A nanobody against the SlmA-like C-terminal domain: how mutations changed computed binding

The target is the C-terminal domain of a SlmA-like nucleoid occlusion factor from a Gammaproteobacteria bacterium. SlmA proteins help keep bacteria from dividing across their chromosome. The binder is a nanobody of 119 residues, and residues in both proteins are numbered sequentially along the chain shown, not by an antibody scheme. All structures and binding effects described here were calculated; nothing was tested at the bench.

Target sequence: MTRPRSTTRKFKQIFSKIEFQIKQNLQKYEQQTKKKLALPSASSANLLLAFVEGGIQQFVRSGFTEKPSQRISDQAAFLTRSLLK

Starting nanobody sequence: QVQLQESGGGLVQAGGSLRLSCAASGSTGSIVYAGWYRQAPGKLRELVAAIIITGDTRYADSVKGRFTISRDNAKNTVYLQMNSLKAEDTAVYYCNAIQLSSGRFADYWGQGTQVTVSS

Co-folded model of the target and the binder:
């Protein structure tokens, strides 16, 4: 039995869109505040996306019991604060 | 600021069907998780069915084969199709969603809708 390739492609497309949205929001922050991010906006977006994907994967592995909004909220806030200075 | 509004609950005879809807409104960001939970009097709230942004689903053992979760991204709505209803399915059903916005996860709950299965 073979897995459909469309599932893998759909997953990649969804997270690429999330990464792009994060990057745009970070670029707006720099424009509006005149402050530089701790990392370039593309690198910052990739880091936040990787953290988000990890949180979702952990949630799935727990059987949908350890929500990322509850389990990793402080880490997400810390990471975001560190990038925005 | 996402508001979740459940609808479709009510009184139904055993063996019947209901379709619950959960409409999301307000500020946008990606809804990465949506789930239906239920709570009967004197019992803890339990997960009934869940769907993540990739389309993967999970069901409680007690509802497998009878309930189907789905979503319509164009309408920002999540559905729970409940077939072959039993008295044990009587509960308040709550919609839950997790939004991702700017690298942060936010958790939202609806007010709940009563499902009562008679006989």
């Amino acid at each position: 039995m073979t897995r459909p390739r469309s599932t893998t492609r759909k997953f990649k497309q969804i997270f690429s869109k999330i990464e792009f949205q994060i990057k745009q929001n970070l670029q707006k922050y720099e424009q509006q505040t005149k402050k530089k991010l701790a990392l370039p906006s593309a690198s910052s977006a990739n880091l936040l996306l990787a953290f988000v994907e990890g949180g979702i994967q952990q949630f799935v592995r727990s059987g949908f019991t350890e929500k990322p909004s509850q389990r990793i909220s402080d880490q997400a806030a810390f990471l975001t604060r560190s990038l925005l200075k | 600021q996402v508001q979740l509004q459940e609808s479709g609950g009510g009184l139904v005879q055993a063996g019947g069907s209901l379709r619950l809807s959960c409409a999301a409104s307000g500020s946008t960001g990606s809804i990465v998780y949506a789930g239906w939970y239920r709570q009967a009097p004197g019992k803890l709230r339990e997960l009934v069915a869940a769907i993540i942004i990739t389309g993967d689903t999970r069901y409680a053992d007690s509802v497998k084969g009878r309930f189907t979760i789905s979503r319509d991204n164009a309408k920002n709505t999540v559905y729970l199709q409940m077939n072959s209803l039993k008295a044990e399915d009587t509960a308040v059903y709550y919609c839950n969603a997790i939004q991702l916005s700017s690298g942060r996860f936010a958790d939202y709950w609806g007010q709940g809708t009563q499902v009562t299965v008679s006989s």

The starting design sat on a largely greasy surface formed by target helices and a loop around Gly63 to Lys67. From the first binding loop (CDR1), Ser30 lay against the target's Ile18, Val32 against Ile56, and Tyr33 against Phe59 and Phe64. From the second (CDR2), Ala50 and Ile52 met Phe64, Ile53 met Ile14, and Thr54 sat between Phe11 and Phe15. Arg58 touched Gly63 and Phe64 and hydrogen-bonded to the backbone of Gly63. The third loop (CDR3) placed Leu100 on Val52, Ile98 on Lys67 and Pro68, and Phe105 on Val52, Pro68, Ser69 and Ile72. It also supplied the polar contacts: Asn96 hydrogen-bonded to Lys67, while Asp107 formed a salt bridge with Lys67 and a hydrogen bond to Ser69.

The first variant combined three mutations, I52T and R58Y in CDR2 and D107N in CDR3. Computed binding went down sharply, and the starting design was kept. The model did not settle on a dependable pose, so the new side chains' contacts could not be read. At stake were Ile52's contact with Phe64, Arg58's contacts at Gly63 and Phe64, and Asp107's bonds to Lys67 and Ser69. Asparagine has no charge to offer Lys67, which may have contributed, but the three effects could not be separated.

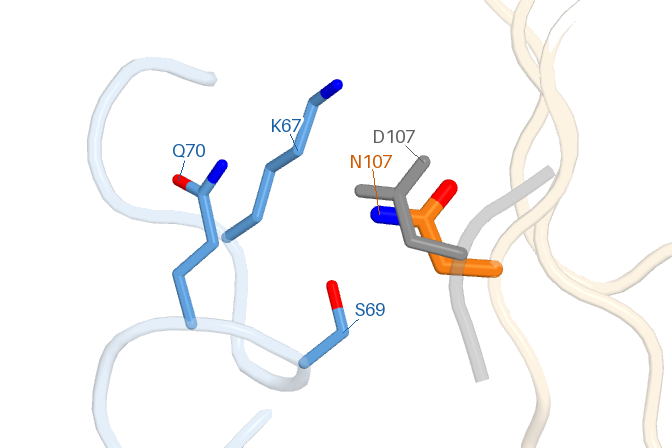
D107N, with the variant laid onto the earlier design's pose: old side chain gray, new one orange, and target residues Lys67, Ser69 and Gln70 blue. The close-ups each come from a single predicted structure, whose polar contacts are dashed; the discussion ignores those that don't recur across predictions.

The next variant carried D107V alone, and it too was expected to reduce affinity by a large margin. The starting design remained the best design so far. Asp107 had paired its negative charge with the target's Lys67 and hydrogen-bonded to Ser69. Valine can do neither, which probably explains the drop, although again no reliable pose emerged to show where it went.

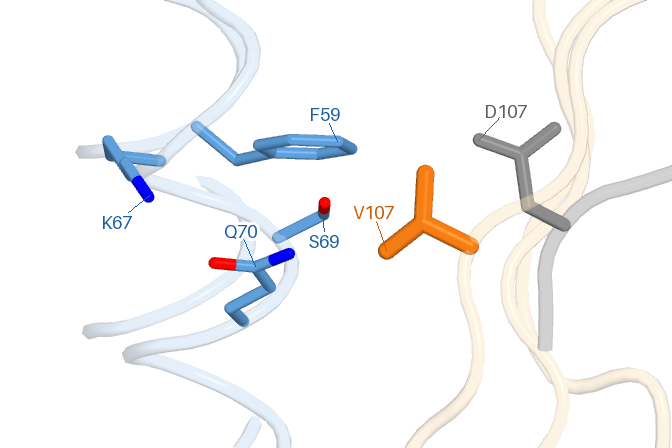
D107V, shown with target residues Phe59, Lys67, Ser69 and Gln70.

L100F changed the middle of CDR3, and computed binding went up. This variant became the best design so far. Leu100 had rested on the target's Val52, and Phe100 did the same with a larger, aromatic side chain, which likely suited this greasy patch. Other contacts appeared too: Ser30 hydrogen-bonded to Gln21, Ile53 reached Ile18, and the backbone of Gly103 hydrogen-bonded to Thr80.

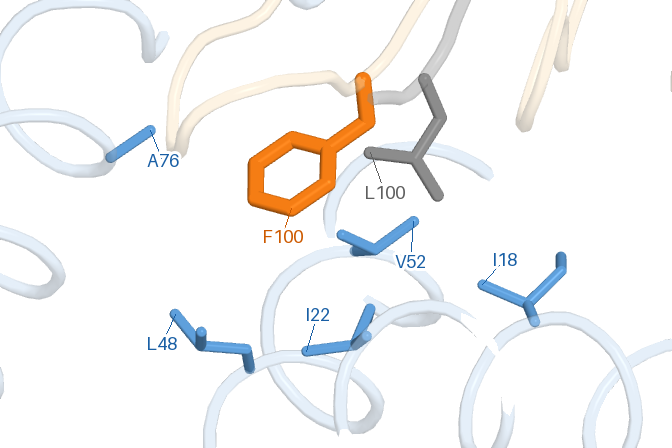
L100F, shown with target residues Ile18, Ile22, Leu48, Val52 and Ala76.

Y33W, in CDR1, was expected to reduce affinity, so the design with Phe100 was kept. Tryptophan met the same two target residues as tyrosine had, Phe59 and Phe64. The one listed loss was distant, the hydrogen bond from Gly103's backbone to Thr80. Tryptophan's extra bulk may have fitted less well here, but the contacts alone do not settle it.

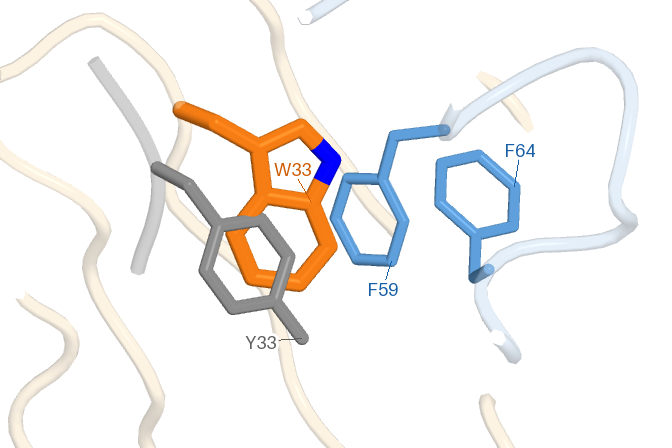
Y33W, shown with target residues Phe59 and Phe64.

A variant with I52F in CDR2 and R104I and A106K in CDR3 saw computed binding fall a long way, and it was set aside. In the best design so far, Ile52 lay against the target's Val60 and Phe64, while Arg104 and Ala106 only grazed Ala76 and Ser69. No trustworthy pose was found for the variant. The larger phenylalanine may have crowded the spot held by Ile52, but the other two mutations could equally have mattered.

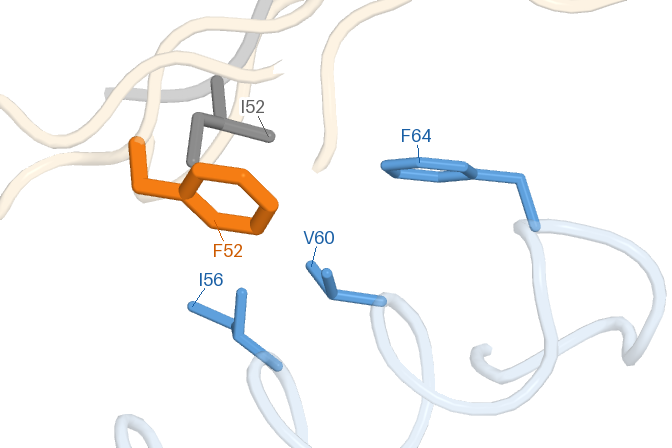
I52F, shown with target residues Ile56, Val60 and Phe64.

Y33N returned to the CDR1 tyrosine with a much smaller, polar side chain. Computed binding was essentially unchanged, and the mutation was not carried forward. Asn33 kept contact with the target's Phe59 but gave up Phe64. Meanwhile the binder's Tyr37 gained a hydrogen bond to Lys67, and Ile52 gained contact with Phe59. These gains may have offset the lost aromatic surface.

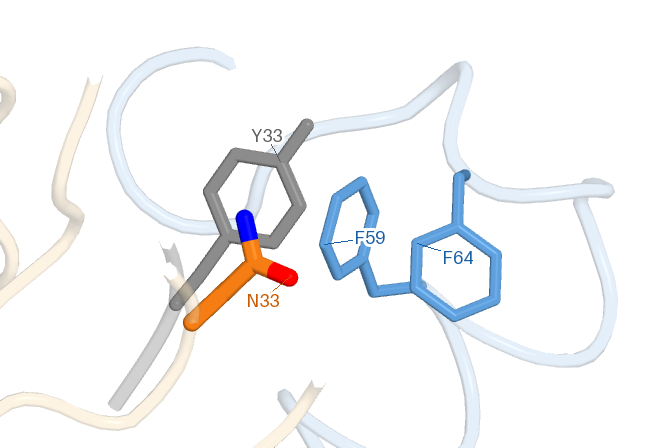
Y33N, shown with target residues Phe59 and Phe64.

G29S, also in CDR1, left computed binding about level, and the best design so far stayed as it was. Gly29 sat at the edge of the interface, just brushing the target's Gln21, and Ser29 did no more. Ile52 picked up contact with Phe59, without a visible benefit. A small change at a position with so little contact would be expected to matter little.

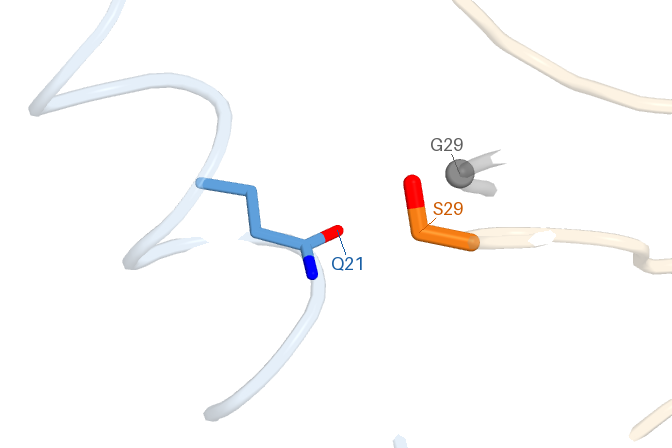
G29S, shown with target residue Gln21.

Another variant joined I52V in CDR2 to F105N and A106Q in CDR3, and was expected to reduce affinity. It was not kept. Val52 held Val60 and Phe64 and added Ile56 and Phe59. Phe105, however, had covered Phe51, Val52, Pro68, Ser69 and Ile72, and Asn105 retained only Ser69. Gln106 made no lasting contact. Swapping a large aromatic for a polar side chain on a greasy surface is a likely cause, though the mutations were not tested apart. New contacts from Asp56 to Val60, Ile98 to Ser69 and Phe100 to Ile18 did not make up the difference, and Ile53 lost Ile18.

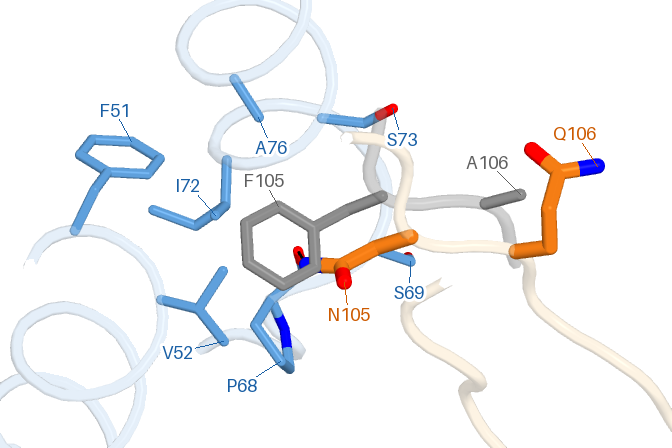
F105N and A106Q, shown with target residues Phe51, Val52, Pro68, Ser69, Ile72, Ser73 and Ala76.

G29D, G103H and D107M were then made together, and computed binding dropped steeply, leaving the best design so far in place. The variant had no pose firm enough to interpret. Before the change, Gly29 touched Gln21 lightly, Gly103 hydrogen-bonded to Thr80 through its backbone, and Asp107 held Lys67 and Ser69. Methionine cannot replace the negative charge facing Lys67, a plausible part of the loss, but the shares of the other two mutations remain unknown.

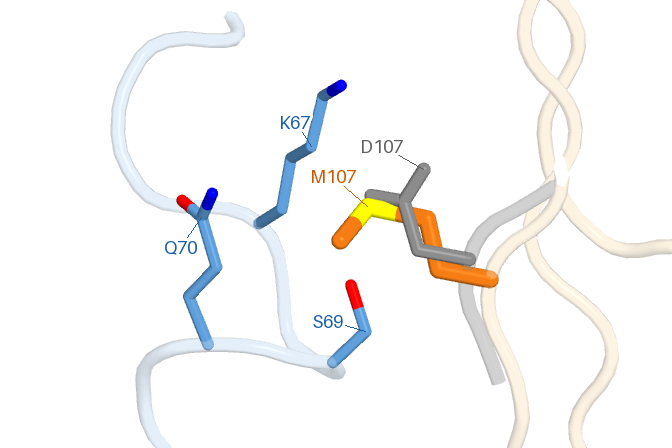
D107M, with the variant laid onto the earlier design's pose and target residues Lys67, Ser69 and Gln70 shown.

The variant with I53M and D56H in CDR2 and R104N in CDR3 was also expected to reduce affinity, and was dropped. Met53 kept the target's Ile18 but exchanged Ile14 for Phe15. His56 moved from the fringe of Arg3 and Phe11 to that of Phe64, and Asn104 stayed peripheral, near Ser73, Ala76 and Ala77. Ile52 gained Ile56 while Phe105 lost Phe51. These mixed contacts do not explain the result or show which mutation was responsible.

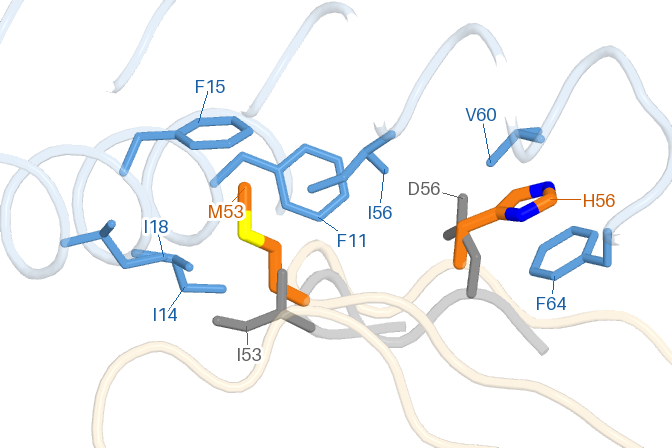
I53M and D56H, shown with target residues Phe11, Ile14, Phe15, Ile18, Ile56, Val60 and Phe64.

Y33W came back alongside I53F in CDR2 and D107R in CDR3. Computed binding went down severely, and nothing was carried forward. Without a believable pose, only the earlier contacts can guide the reading: Tyr33 on Phe59 and Phe64, Ile53 on Ile14 and Ile18, and Asp107 paired with Lys67. Arg107 would set a positive charge against that lysine, so repulsion probably contributed, alongside whatever the two larger aromatic side chains did.

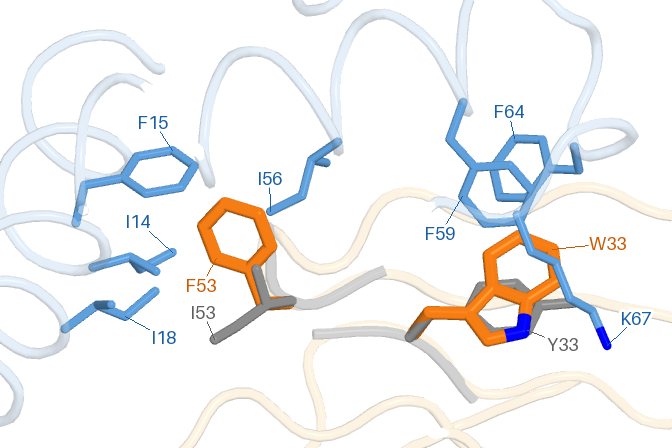
I53F and Y33W, with the variant laid onto the earlier design's pose and target residues Ile14, Phe15, Ile18, Ile56, Phe59, Phe64 and Lys67 shown.

S30R, a single mutation in CDR1, was expected to reduce affinity, and Ser30 was retained. Arg30 preserved the hydrogen bond to the target's Gln21 and even added contact with Ile18. It also brought a positive charge close to Lys17, and that repulsion may have outweighed the gain. Elsewhere, Ile53 lost Ile18 and Phe105 lost Phe51.

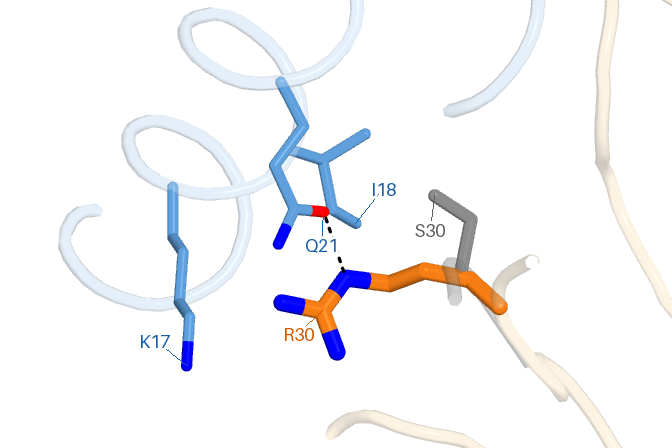
S30R, shown with target residues Lys17, Ile18 and Gln21.

D56L in CDR2 was combined with S101L and S102R in CDR3, and computed binding went up. This variant became the best design so far. Asp56 had only skirted the target's Arg3 and Phe11, whereas Leu56 settled against Val60, a sensible match of one greasy side chain with another. The two serines had made no lasting contact; Leu101 now lightly touched Asn25, and Arg102 lightly touched Thr80. Leu56 showed the clearest new contact, but the improvement belongs to the three mutations together.

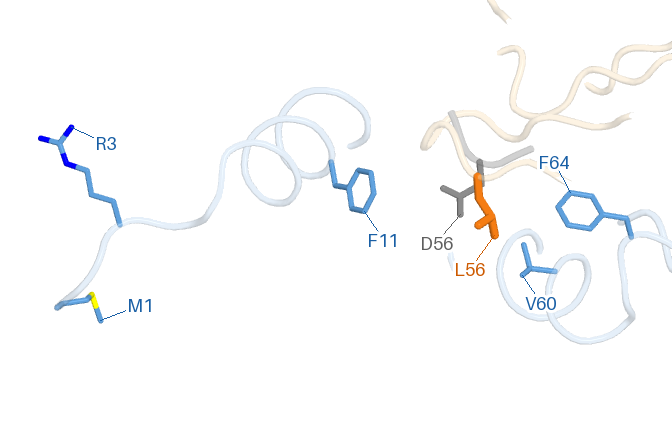
D56L, shown with target residues Met1, Arg3, Phe11, Val60 and Phe64.

I98L, in CDR3, was expected to reduce affinity, and the best design so far kept its isoleucine. Ile98 had touched the target's Lys67 and Pro68; Leu98 kept Pro68 but traded Lys67 for Ser69. Ile52 also gained Ile56. Both side chains are hydrophobic and equal in size, so the difference may lie in their shape, though the contacts give no firm answer.

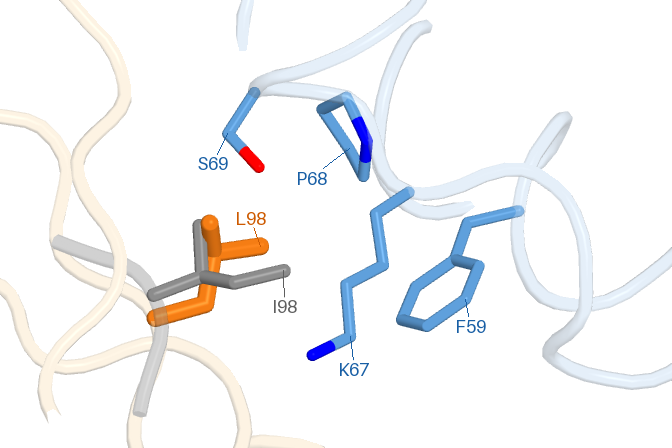
I98L, shown with target residues Phe59, Lys67, Pro68 and Ser69.

One variant brought together S30E in CDR1 with N96D and F100M in CDR3, and its computed binding fell heavily. It was not kept. Glu30 lost the hydrogen bond to the target's Gln21. Asp96 replaced a hydrogen bond to Lys67 with a salt bridge, but Asp107 lost its hydrogen bond to Ser69. Met100 stayed on Val52 and exchanged Ile22 for Ile18. Losing the aromatic ring at position 100 may have hurt, yet the separate contributions cannot be told apart. The new salt bridge, at least, did not rescue the combination.

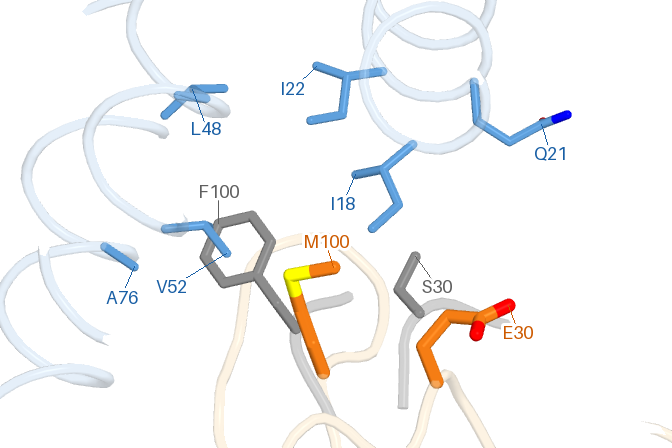
F100M and S30E, shown with target residues Ile18, Gln21, Ile22, Leu48, Val52 and Ala76.

R58T altered CDR2 alone, and it was expected to reduce affinity greatly, so Arg58 stayed. The arginine had hydrogen-bonded to the backbone of the target's Gly63 while covering Gly63 and Phe64. Thr58 kept only Phe64, and Ile98 lost Pro68. Threonine is much shorter, and its lost reach to Gly63 is the likeliest reason.

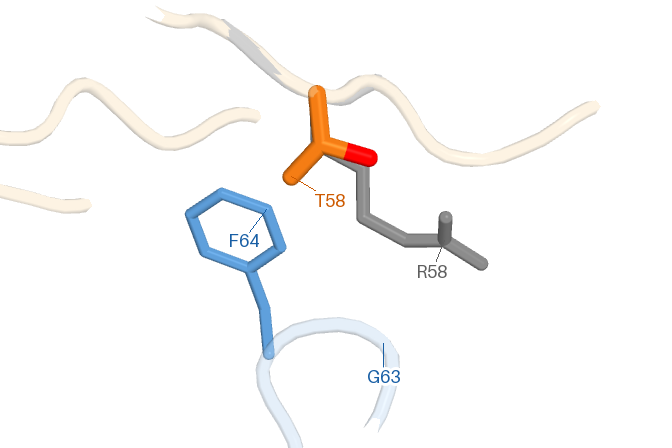
R58T, shown with target residues Gly63 and Phe64.

G103D, a single mutation in CDR3, raised computed binding and became the best design so far. Gly103 had offered only a backbone hydrogen bond to the target's Thr80. Asp103 hydrogen-bonded to Tyr29, formed a backbone-to-backbone hydrogen bond with Ala77, and lay against Ala77 and Thr80. A polar side chain where glycine had none probably helped. Ile52 also gained Ile56, Leu56 gained Phe64 and Arg102 gained Asn25, while Ile53 lost Ile18.

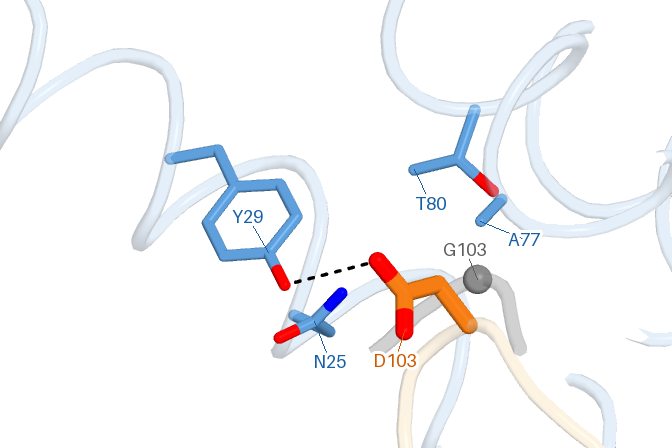
G103D, shown with target residues Asn25, Tyr29, Ala77 and Thr80.

That last variant was the overall best, with computed binding far above the starting design's. It carried D56L, L100F, S101L, S102R and G103D.

Final nanobody sequence: QVQLQESGGGLVQAGGSLRLSCAASGSTGSIVYAGWYRQAPGKLRELVAAIIITGLTRYADSVKGRFTISRDNAKNTVYLQMNSLKAEDTAVYYCNAIQFLRDRFADYWGQGTQVTVSS

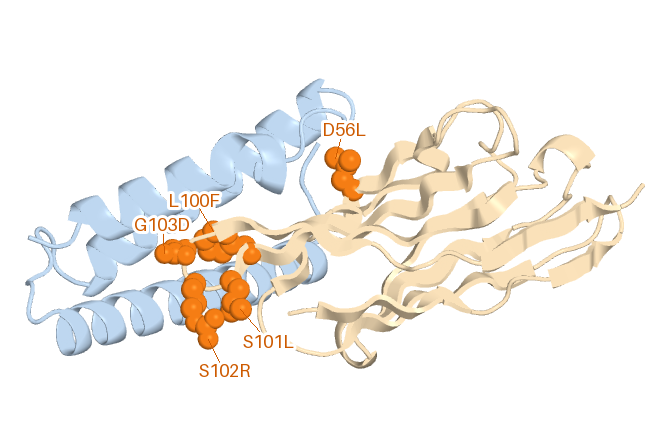
The whole final complex, with the target pale blue, the binder pale orange, and the side chains that differ from the start as orange spheres.

Taken together, the predictions favor a binder that covers this target's greasy helices and answers its few polar points precisely. The firmest lesson concerns Lys67: position 107 wants a negative charge, since valine alone was costly and every combination that removed Asp107 also fell sharply. Position 100 favors phenylalanine over leucine, against Val52 and Ile22. Position 103 favors aspartate over glycine, near Tyr29, Ala77 and Thr80. Position 58 favors a long arginine over threonine beside Gly63 and Phe64, although the final model showed only its contact with Phe64. Position 98 favors isoleucine over leucine.

Other lessons are softer. Hydrophobic side chains at 52, 53 and 105 suit their greasy surroundings, but replacements there were tried only in combinations. Leucine at 56 looks promising for the same reason, with its share of the gain unproven. Position 33 tolerated asparagine but not tryptophan, so added bulk there looks riskier than lost aromatic surface. Position 29 is permissive toward serine. The predictions advise against positive charge near Lys17 or Lys67, and against assuming that an extra contact, or even a new salt bridge, will by itself improve binding.